The target is a serine/threonine protein phosphatase from Acidobacteriota.

Target sequence: MDLIFSDIHSNLHALRILLRYAKKRIIDRYVLLGDLVGYGANPNETLDLIRQLEPRVMVRGNHDRACITPGSDAAFSLPARMAVSWTRGRLTEENAWFLENIPAGPITLDAGYTIAHGSPLDEDDYLLHPREALAAFDGFPGQVCFFGHTHLPGAYELDDEAQRLTWITFEPGTWFPLRDGCKYLINPGSVGQPRDRDPRLSFLTYDPSHRRVKLHRLDYDHAGASRAILAAGLHSNLAERLHHGI

Starting minibinder sequence: MRLILEPDDEKNTLDVELEDKDGEVILSAEVNPDNDEEVEELLDKVKSVLEEKGEKNFESVIIKLAYILRH

Here is the predicted structure of the unmutated complex.
């Protein structure tokens, strides 16, 4: 059983709930799709927990890169740039080094799937448009690529024979089987900043032996996360949006 | 739920089909993503149909469509 998670964004309150849930299960591999930091108020605590967890594999996100490379945030919104700048000034040497050494995607695992932050063709591509998604299916071997970045859980399914592209929304708590003859681009959503108007943290479990995924949506202390953002002096929108999953 | 997406490059349109968990087609439409009025009409229609059906995950579909159509 693999746990696939992404876009933690320094949200310690959400990460603690995910890890508490995972402790009650048999998880063979933790797979992290990037954006460990940015937006949120607890970058060092988040990174300390991830270092202790020792994920089997992870890729960097655009916020991770921006927090260690000044000037790489030109396309970010003002609240996001403020959060990145604030984070950069607060990282310990150990956590800055850890963050700097997270590799860029894509990475293909022996378990038969690929991971990327955005597109396997371009780590900064959101894969929001069907044409971008169709192109990305040529960017990885085998049946499955996991990606993050959008904070929107779901999957693109490409049927090889029909050449039919489908976006699938998952029912939380229900296994979704991957079909033979299809390729998949699968997004776990965001742990720390959901954007699908469900404020609950989001992640996937993947069962490679039965080729099936399950979406998980868990409540967490949104008020605590929001208070931490306000206390840090970060933009109030970053605190407010957590309550609405926007 | 399944959102079928078929671009038509010659028309500059996107064919959109929405299927429920049972495979029933509950909406079928063609939209020009460069036409703001058509985009708003489709999003409103999708919202209305999904609310009428009582679908729990309807907002994620609307958000995904909005990102597709307004990108």
């Amino acid at each position: 059983m693999d746990l696939i998670f992404s876009d933690i964004h320094s949200n310690l309150h959400a990460l603690r709930i995910l890890l508490r849930y995972a402790k009650k299960r048999i998880i063979d591999r933790y797979v992290l799709l990037g954006d460990l930091v940015g937006y949120g108020a607890n970058p060092n605590e988040t990174l300390d927990l991830i270092r202790q967890l020792e994920p089997r594999v992870m890729v960097r996100g655009n916020h991770d890169r921006a927090c260690i490379t000044p000037g790489s945030d030109a396309a970010f919104s003002l609240p996001a740039r403020m959060a990145v700048s604030w984070t950069r000034g607060r990282l310990t040497e150990e956590n800055a080094w850890f963050l700097e050494n997270i590799p860029a995607g894509p990475i293909t695992l022996d378990a038969g799937y690929t991971i990327a932050h955005g597109s396997p063709l371009d780590e900064d591509d959101y894969l929001l448009h069907p044409r971008e998604a169709l192109a990305a299916f040529d960017g990885f071997p085998g049946q499955v690529c996991f990606f993050g970045h959008t904070h929107l859980p779901g999957a693109y399914e490409l049927d090889d024979e029909a050449q039919r592209l489908t976006w699938i929304t998952f029912e939380p708590g229900t296994w979704f089987p991957l079909r033979d003859g299809c390729k998949y681009l699968i997004n776990p959503g965001s742990v720390g900043q959901p954007r699908d108007r469900d404020p609950r943290l989001s992640f996937l479990t993947y069962d490679p032996s039965h080729r099936r995924v399950k979406l998980h949506r868990l409540d967490y202390d949104h008020a605590g996360a929001s208070r931490a953002i306000l206390a840090a002096g970060l933009h109030s929108n970053l605190a407010e949006r957590l309550h609405h999953g926007i | 739920m399944r959102l079928i997406l078929e671009p038509d490059d010659e028309k500059n349109t996107l064919d959109v089909e929405l299927e429920d968990k049972d495979g029933e087609v509950i909406l079928s439409a063609e939209v020009n993503p460069d036409n703001d009025e058509e985009v708003e009409e489709l999003l409103d229609k999708v919202k209305s149909v999904l609310e009428e059906k009582g679908e729990k995950n309807f907002e994620s579909v609307i958000i995904k469509l909005a990102y597709i159509l307004r990108h």

All structures and effects on binding described here are computational predictions, presumably reasonable but not measured.

The first round tests L5G in the binder, and the predicted verdict is detrimental. L5, in the binder's first strand, packs against target P130 and pairs its backbone with target L165. With glycine, the model finds no reliable placement for the binder. Removing the side chain probably costs both a hydrophobic contact and some of the strand's rigidity.

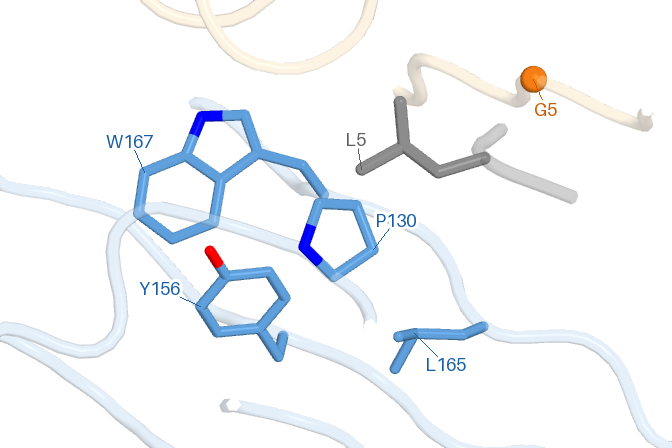
L5G beside target P130, Y156, L165 and W167, with the old side chain in gray, the new in orange and target residues in blue. The close-ups each come from a single predicted structure, whose polar contacts are dashed; the text counts only contacts that most of the models share.

Next to the parent sequence, the S60V variant is predicted to bind worse. S60, in the binder's second helix, only grazes target T169 and D196, whereas valine presses against D196. The added contact is probably a poor match, since it puts a nonpolar group beside a carboxylate that a hydroxyl would suit better.

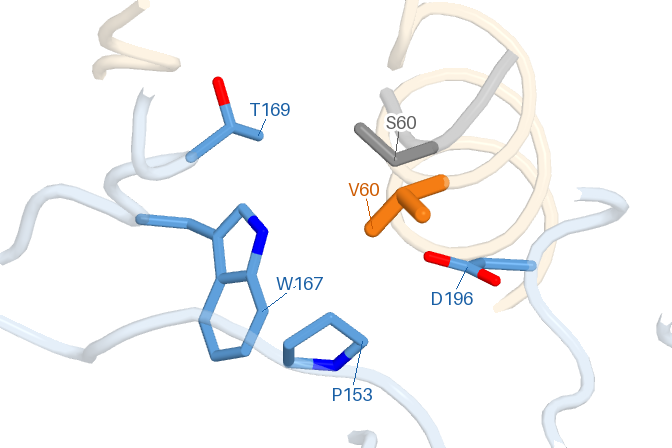
S60V with target P153, W167, T169 and D196.

Introducing Y67D impairs modelled binding. Further along the same helix, the tyrosine rests on target L128 and L152, while aspartate keeps only L128. These leucines likely favor a broad ring over a short, charged side chain.

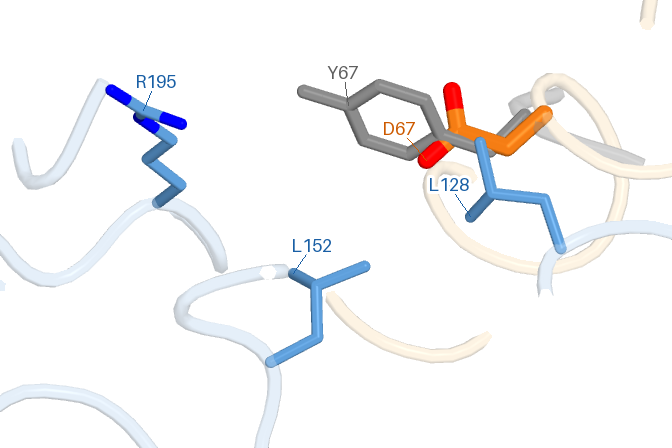
Y67D with target L128, L152 and R195.

For H71N, the computed effect is inconsequential. The binder's C-terminal histidine brushes target L128 and H129, and asparagine brushes only H129, so there seems little to lose. Binder V61 picks up a contact with target T169 without evident benefit, and the parent sequence stays.

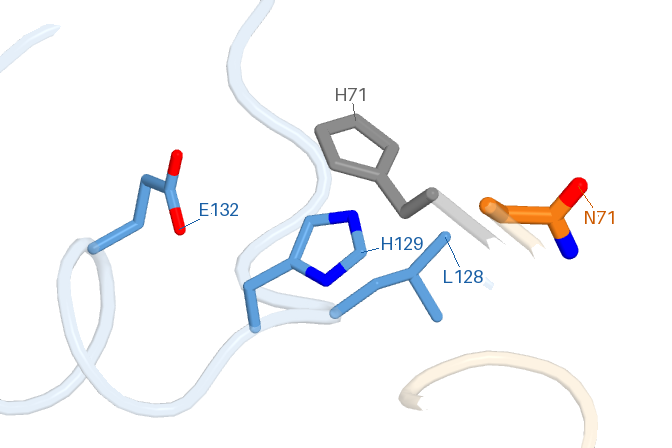
H71N with target L128, H129 and E132.

The E17R variant is expected to bind about as well as the parent sequence. E17, in the binder's second strand, has no persistent target contact. Arginine brings a positive charge near target R164, while binder I4 and V61 gain contacts with target T166 and T169. Any repulsion appears small or offset, and the replacement is not kept.

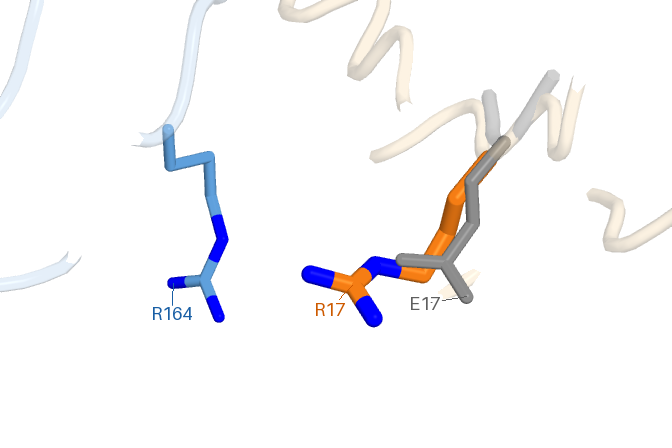
E17R with target R164.

Placed in this binder, L3D severely impairs predicted binding. L3 hydrogen-bonds through its backbone to target W167, and with aspartate the binder no longer settles convincingly on the target. Aspartate is a poor strand former and is costly to shield from water, so it may disrupt the pairing or the binder's own fold.

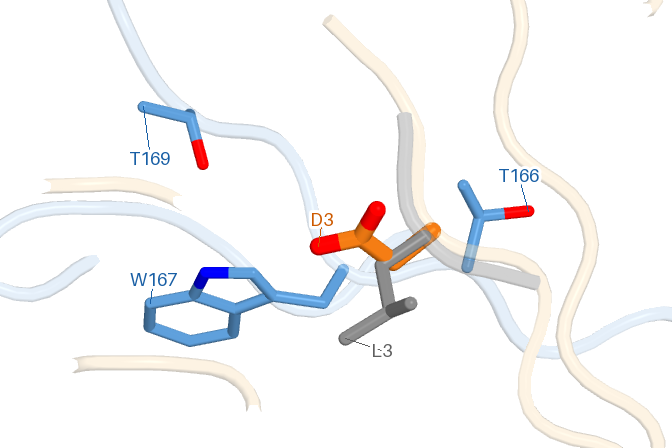
L3D with target T166, W167 and T169.

The next round tries D44S, which is judged inconsequential in the model. Neither residue makes a lasting target contact from this position in the binder's first helix, and the parent sequence is unchanged.

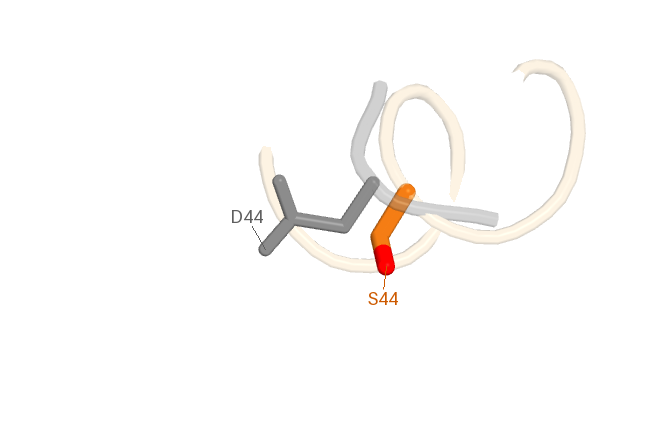
D44S, with no target residue close enough to draw.

Compared with the parent sequence, P7I is predicted to bind better. The proline, late in the first strand, only skims target P130, while isoleucine packs against both P130 and R131. Binder I4 also reaches target T166, and binder K64 hydrogen-bonds to the backbone of target L128. A branched hydrophobic residue probably suits the strand while covering more of the start of this target helix. P7I is carried forward.

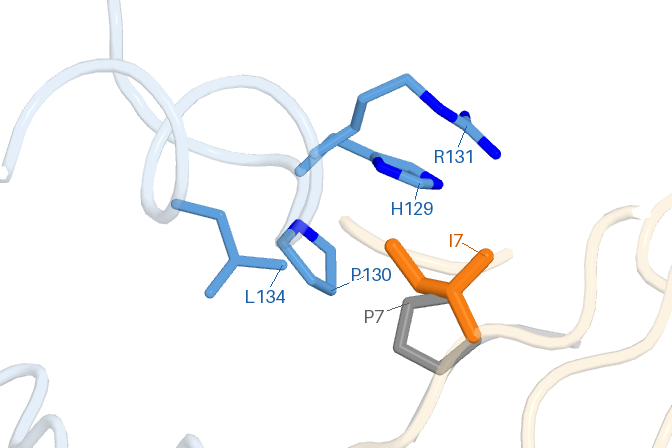
P7I with target H129, P130, R131 and L134.

The E59D replacement has essentially no effect on computed binding. Both acids lie against target R197 from the second helix, so the shorter one apparently serves. Binder H71 gains a contact with target L128, while the new I4 and K64 contacts disappear. The parent sequence keeps E59.

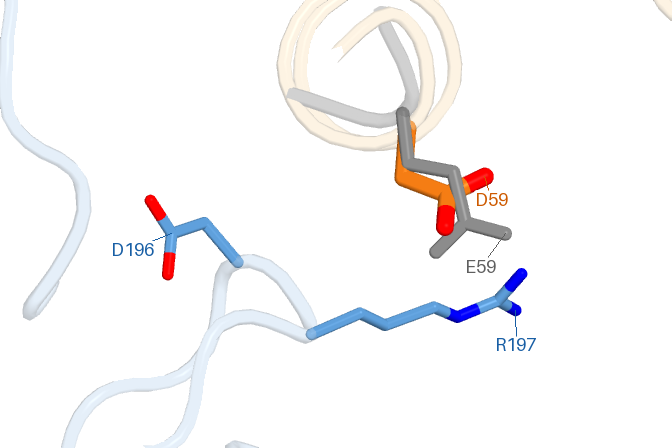
E59D with target D196 and R197.

D9S is evaluated next, and the prediction is strongly detrimental. D9, in the loop after the first strand, forms a salt bridge with target R131, which serine scarcely reaches. At the strand's other end, binder M1 loses a hydrogen bond to target T169. The charge pair may therefore help hold the whole strand in place.

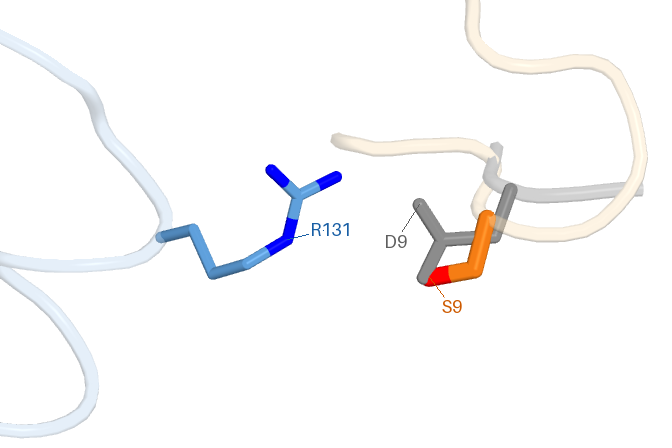
D9S with target R131.

Set against the parent sequence, D8N+I63V binds better in the model. Binder position 8 has no stable target contact with either residue. In the second helix, I63 packs against target R197, and valine touches both R197 and D196. Binder H71 gains target L128, while K64 loses its hydrogen bond to that residue's backbone. The smaller valine may let the helix sit closer to the target loop, but the two replacements are not tested separately. Both enter the parent sequence.

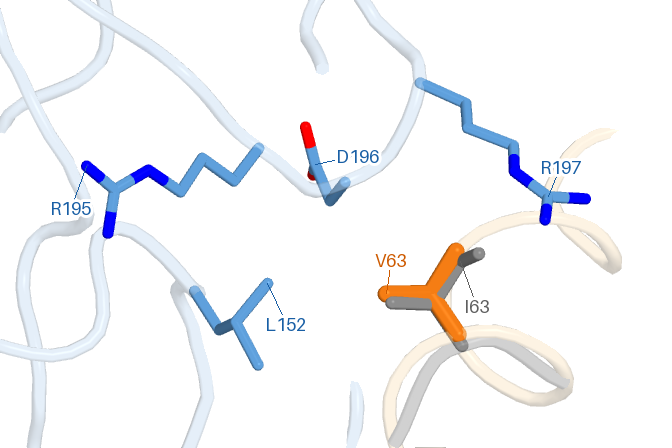
I63V with target L152, R195, D196 and R197.

Together, K56R+I68D greatly weaken predicted binding. Binder loop position 56 makes no consistent target contact before or after. I68 packs against target P130, whereas aspartate only skirts L128, H129, P130 and Y156, and binder N57 loses a hydrogen bond to target E171. A charge in that largely nonpolar patch is the likelier cause, though K56R may contribute.

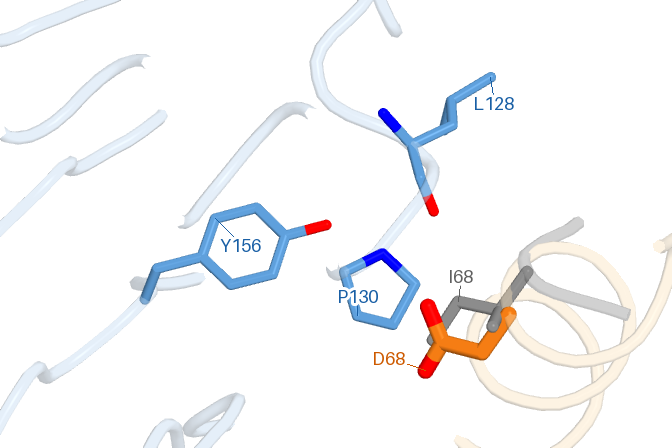
I68D with target L128, P130 and Y156.

For L3F, the modelled verdict is beneficial. Phenylalanine preserves the backbone pairing with target W167 and adds side-chain packing against it. The second helix also adjusts: binder S60 hydrogen-bonds to target D196, including its backbone, and binder V61 meets target T169. Binder K64 gives up target Y156, and binder N57 gives up target E171. Taken with L3D, this suggests that position 3 needs a hydrophobic strand former, preferably one large enough to reach the tryptophan ring. L3F is carried forward.

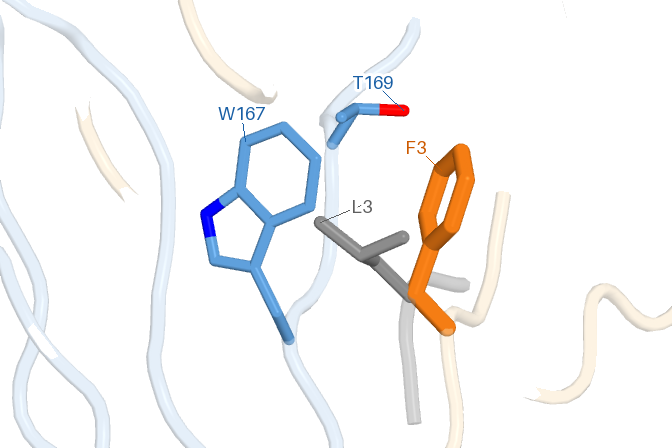
L3F with target W167 and T169.

Relative to the parent sequence, I4V+Y67E is predicted to bind far worse. Valine still lies against target R164 and glutamate against target L152, as their predecessors do. Binder K64 gains target P153, and binder E59 loses its salt bridge to target R197. Because Y67D also fares badly, I suspect the exchange of a ring for an acid beside leucine, although I4V cannot be excluded.

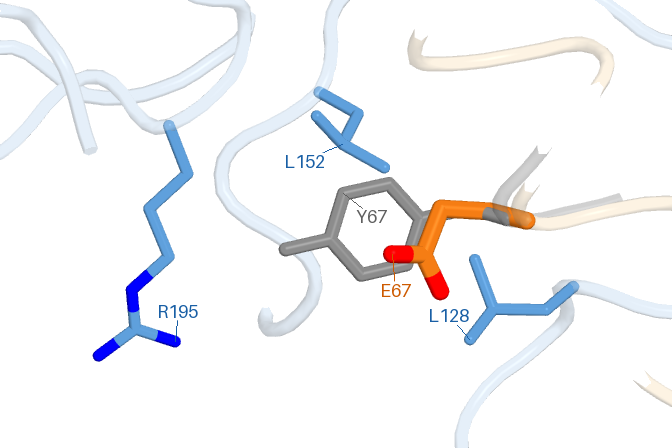
Y67E with target L128, L152 and R195.

Introducing N35S leaves expected binding about the same, and it is not kept. This binder loop position does not engage the target with either residue. The salt bridge from binder E59 to target R197 disappears here too, so its loss alone probably does not explain the previous round.

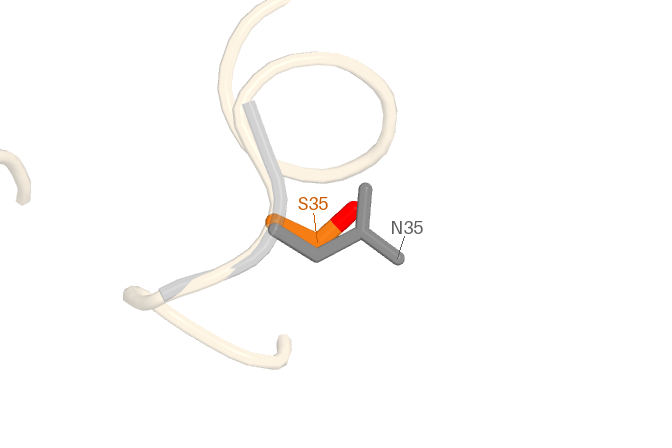
N35S, with no target residue close enough to draw.

The computed verdict on L42F+K53R is detrimental. Both positions lie in the binder's first helix, and neither holds a target contact before or after. Binder K64 stops packing against target D196, but the contacts otherwise offer no explanation, and neither replacement can be singled out.

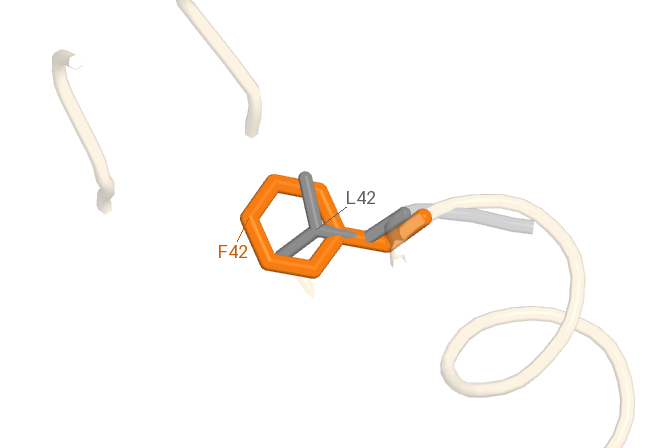
L42F, with no target residue close enough to draw.

Next to the parent sequence, I68M is predicted to bind about equally well. By now I68 packs against target P130, Y156 and W167 and makes a backbone hydrogen bond with target H129, all of which methionine preserves. The site seems to accept either hydrophobic shape, and isoleucine stays.

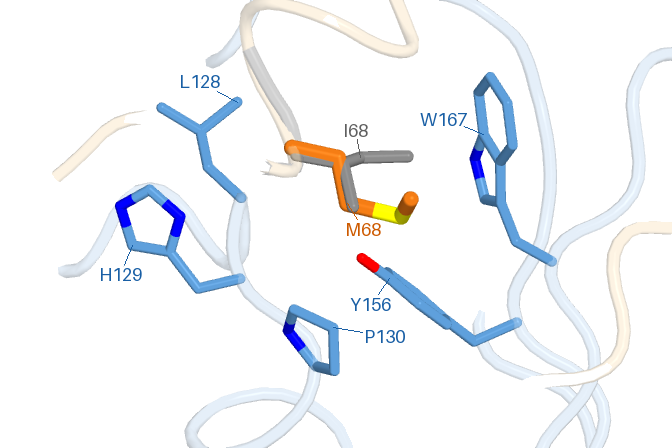
I68M with target L128, H129, P130, Y156 and W167.

The best design is therefore L3F+P7I+D8N+I63V, which has a confidently modelled interface and is predicted to bind far better than the starting binder.

Final sequence: MRFILEINDEKNTLDVELEDKDGEVILSAEVNPDNDEEVEELLDKVKSVLEEKGEKNFESVIVKLAYILRH

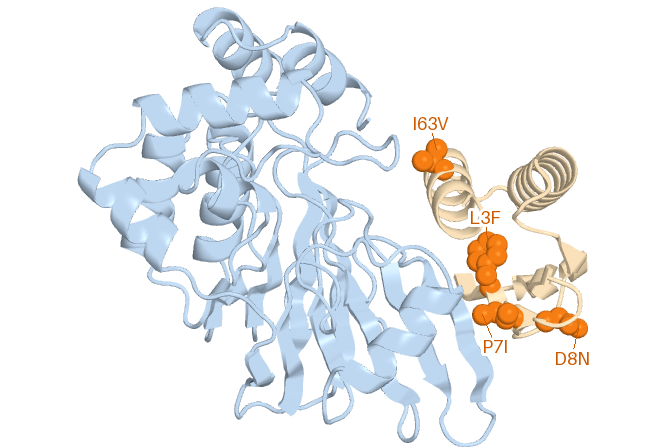
The final complex, with the target in pale blue, the binder in pale orange and side chains that differ from the start as orange spheres.

For this target, the predictions favor a strand with a helix alongside it. Binder M1, F3 and L5 pair their backbones with target T169, W167 and L165. That strand wants hydrophobic side chains: an aromatic at position 3 against W167, and leucine at 5 and isoleucine at 7 against target P130. Charge pairs flank it, binder R2 with target E157 and binder D9 with target R131. R2 is untested, but the acid at 9 appears essential.

On the helix, the predictions favor tyrosine at binder position 67 against target L152, and isoleucine or methionine at 68 against target P130, Y156 and W167. Facing target D196 and R197, they favor a small hydrogen-bonding residue at binder position 60 and accept either acid at 59. Binder K64 forms a salt bridge with D196 but is also untested, and V63 is supported only together with N8. The replacements to avoid are glycine at 5, valine at 60, loss of the charge at 9, and acids at 3, 67 and probably 68, where the target presents a largely nonpolar surface.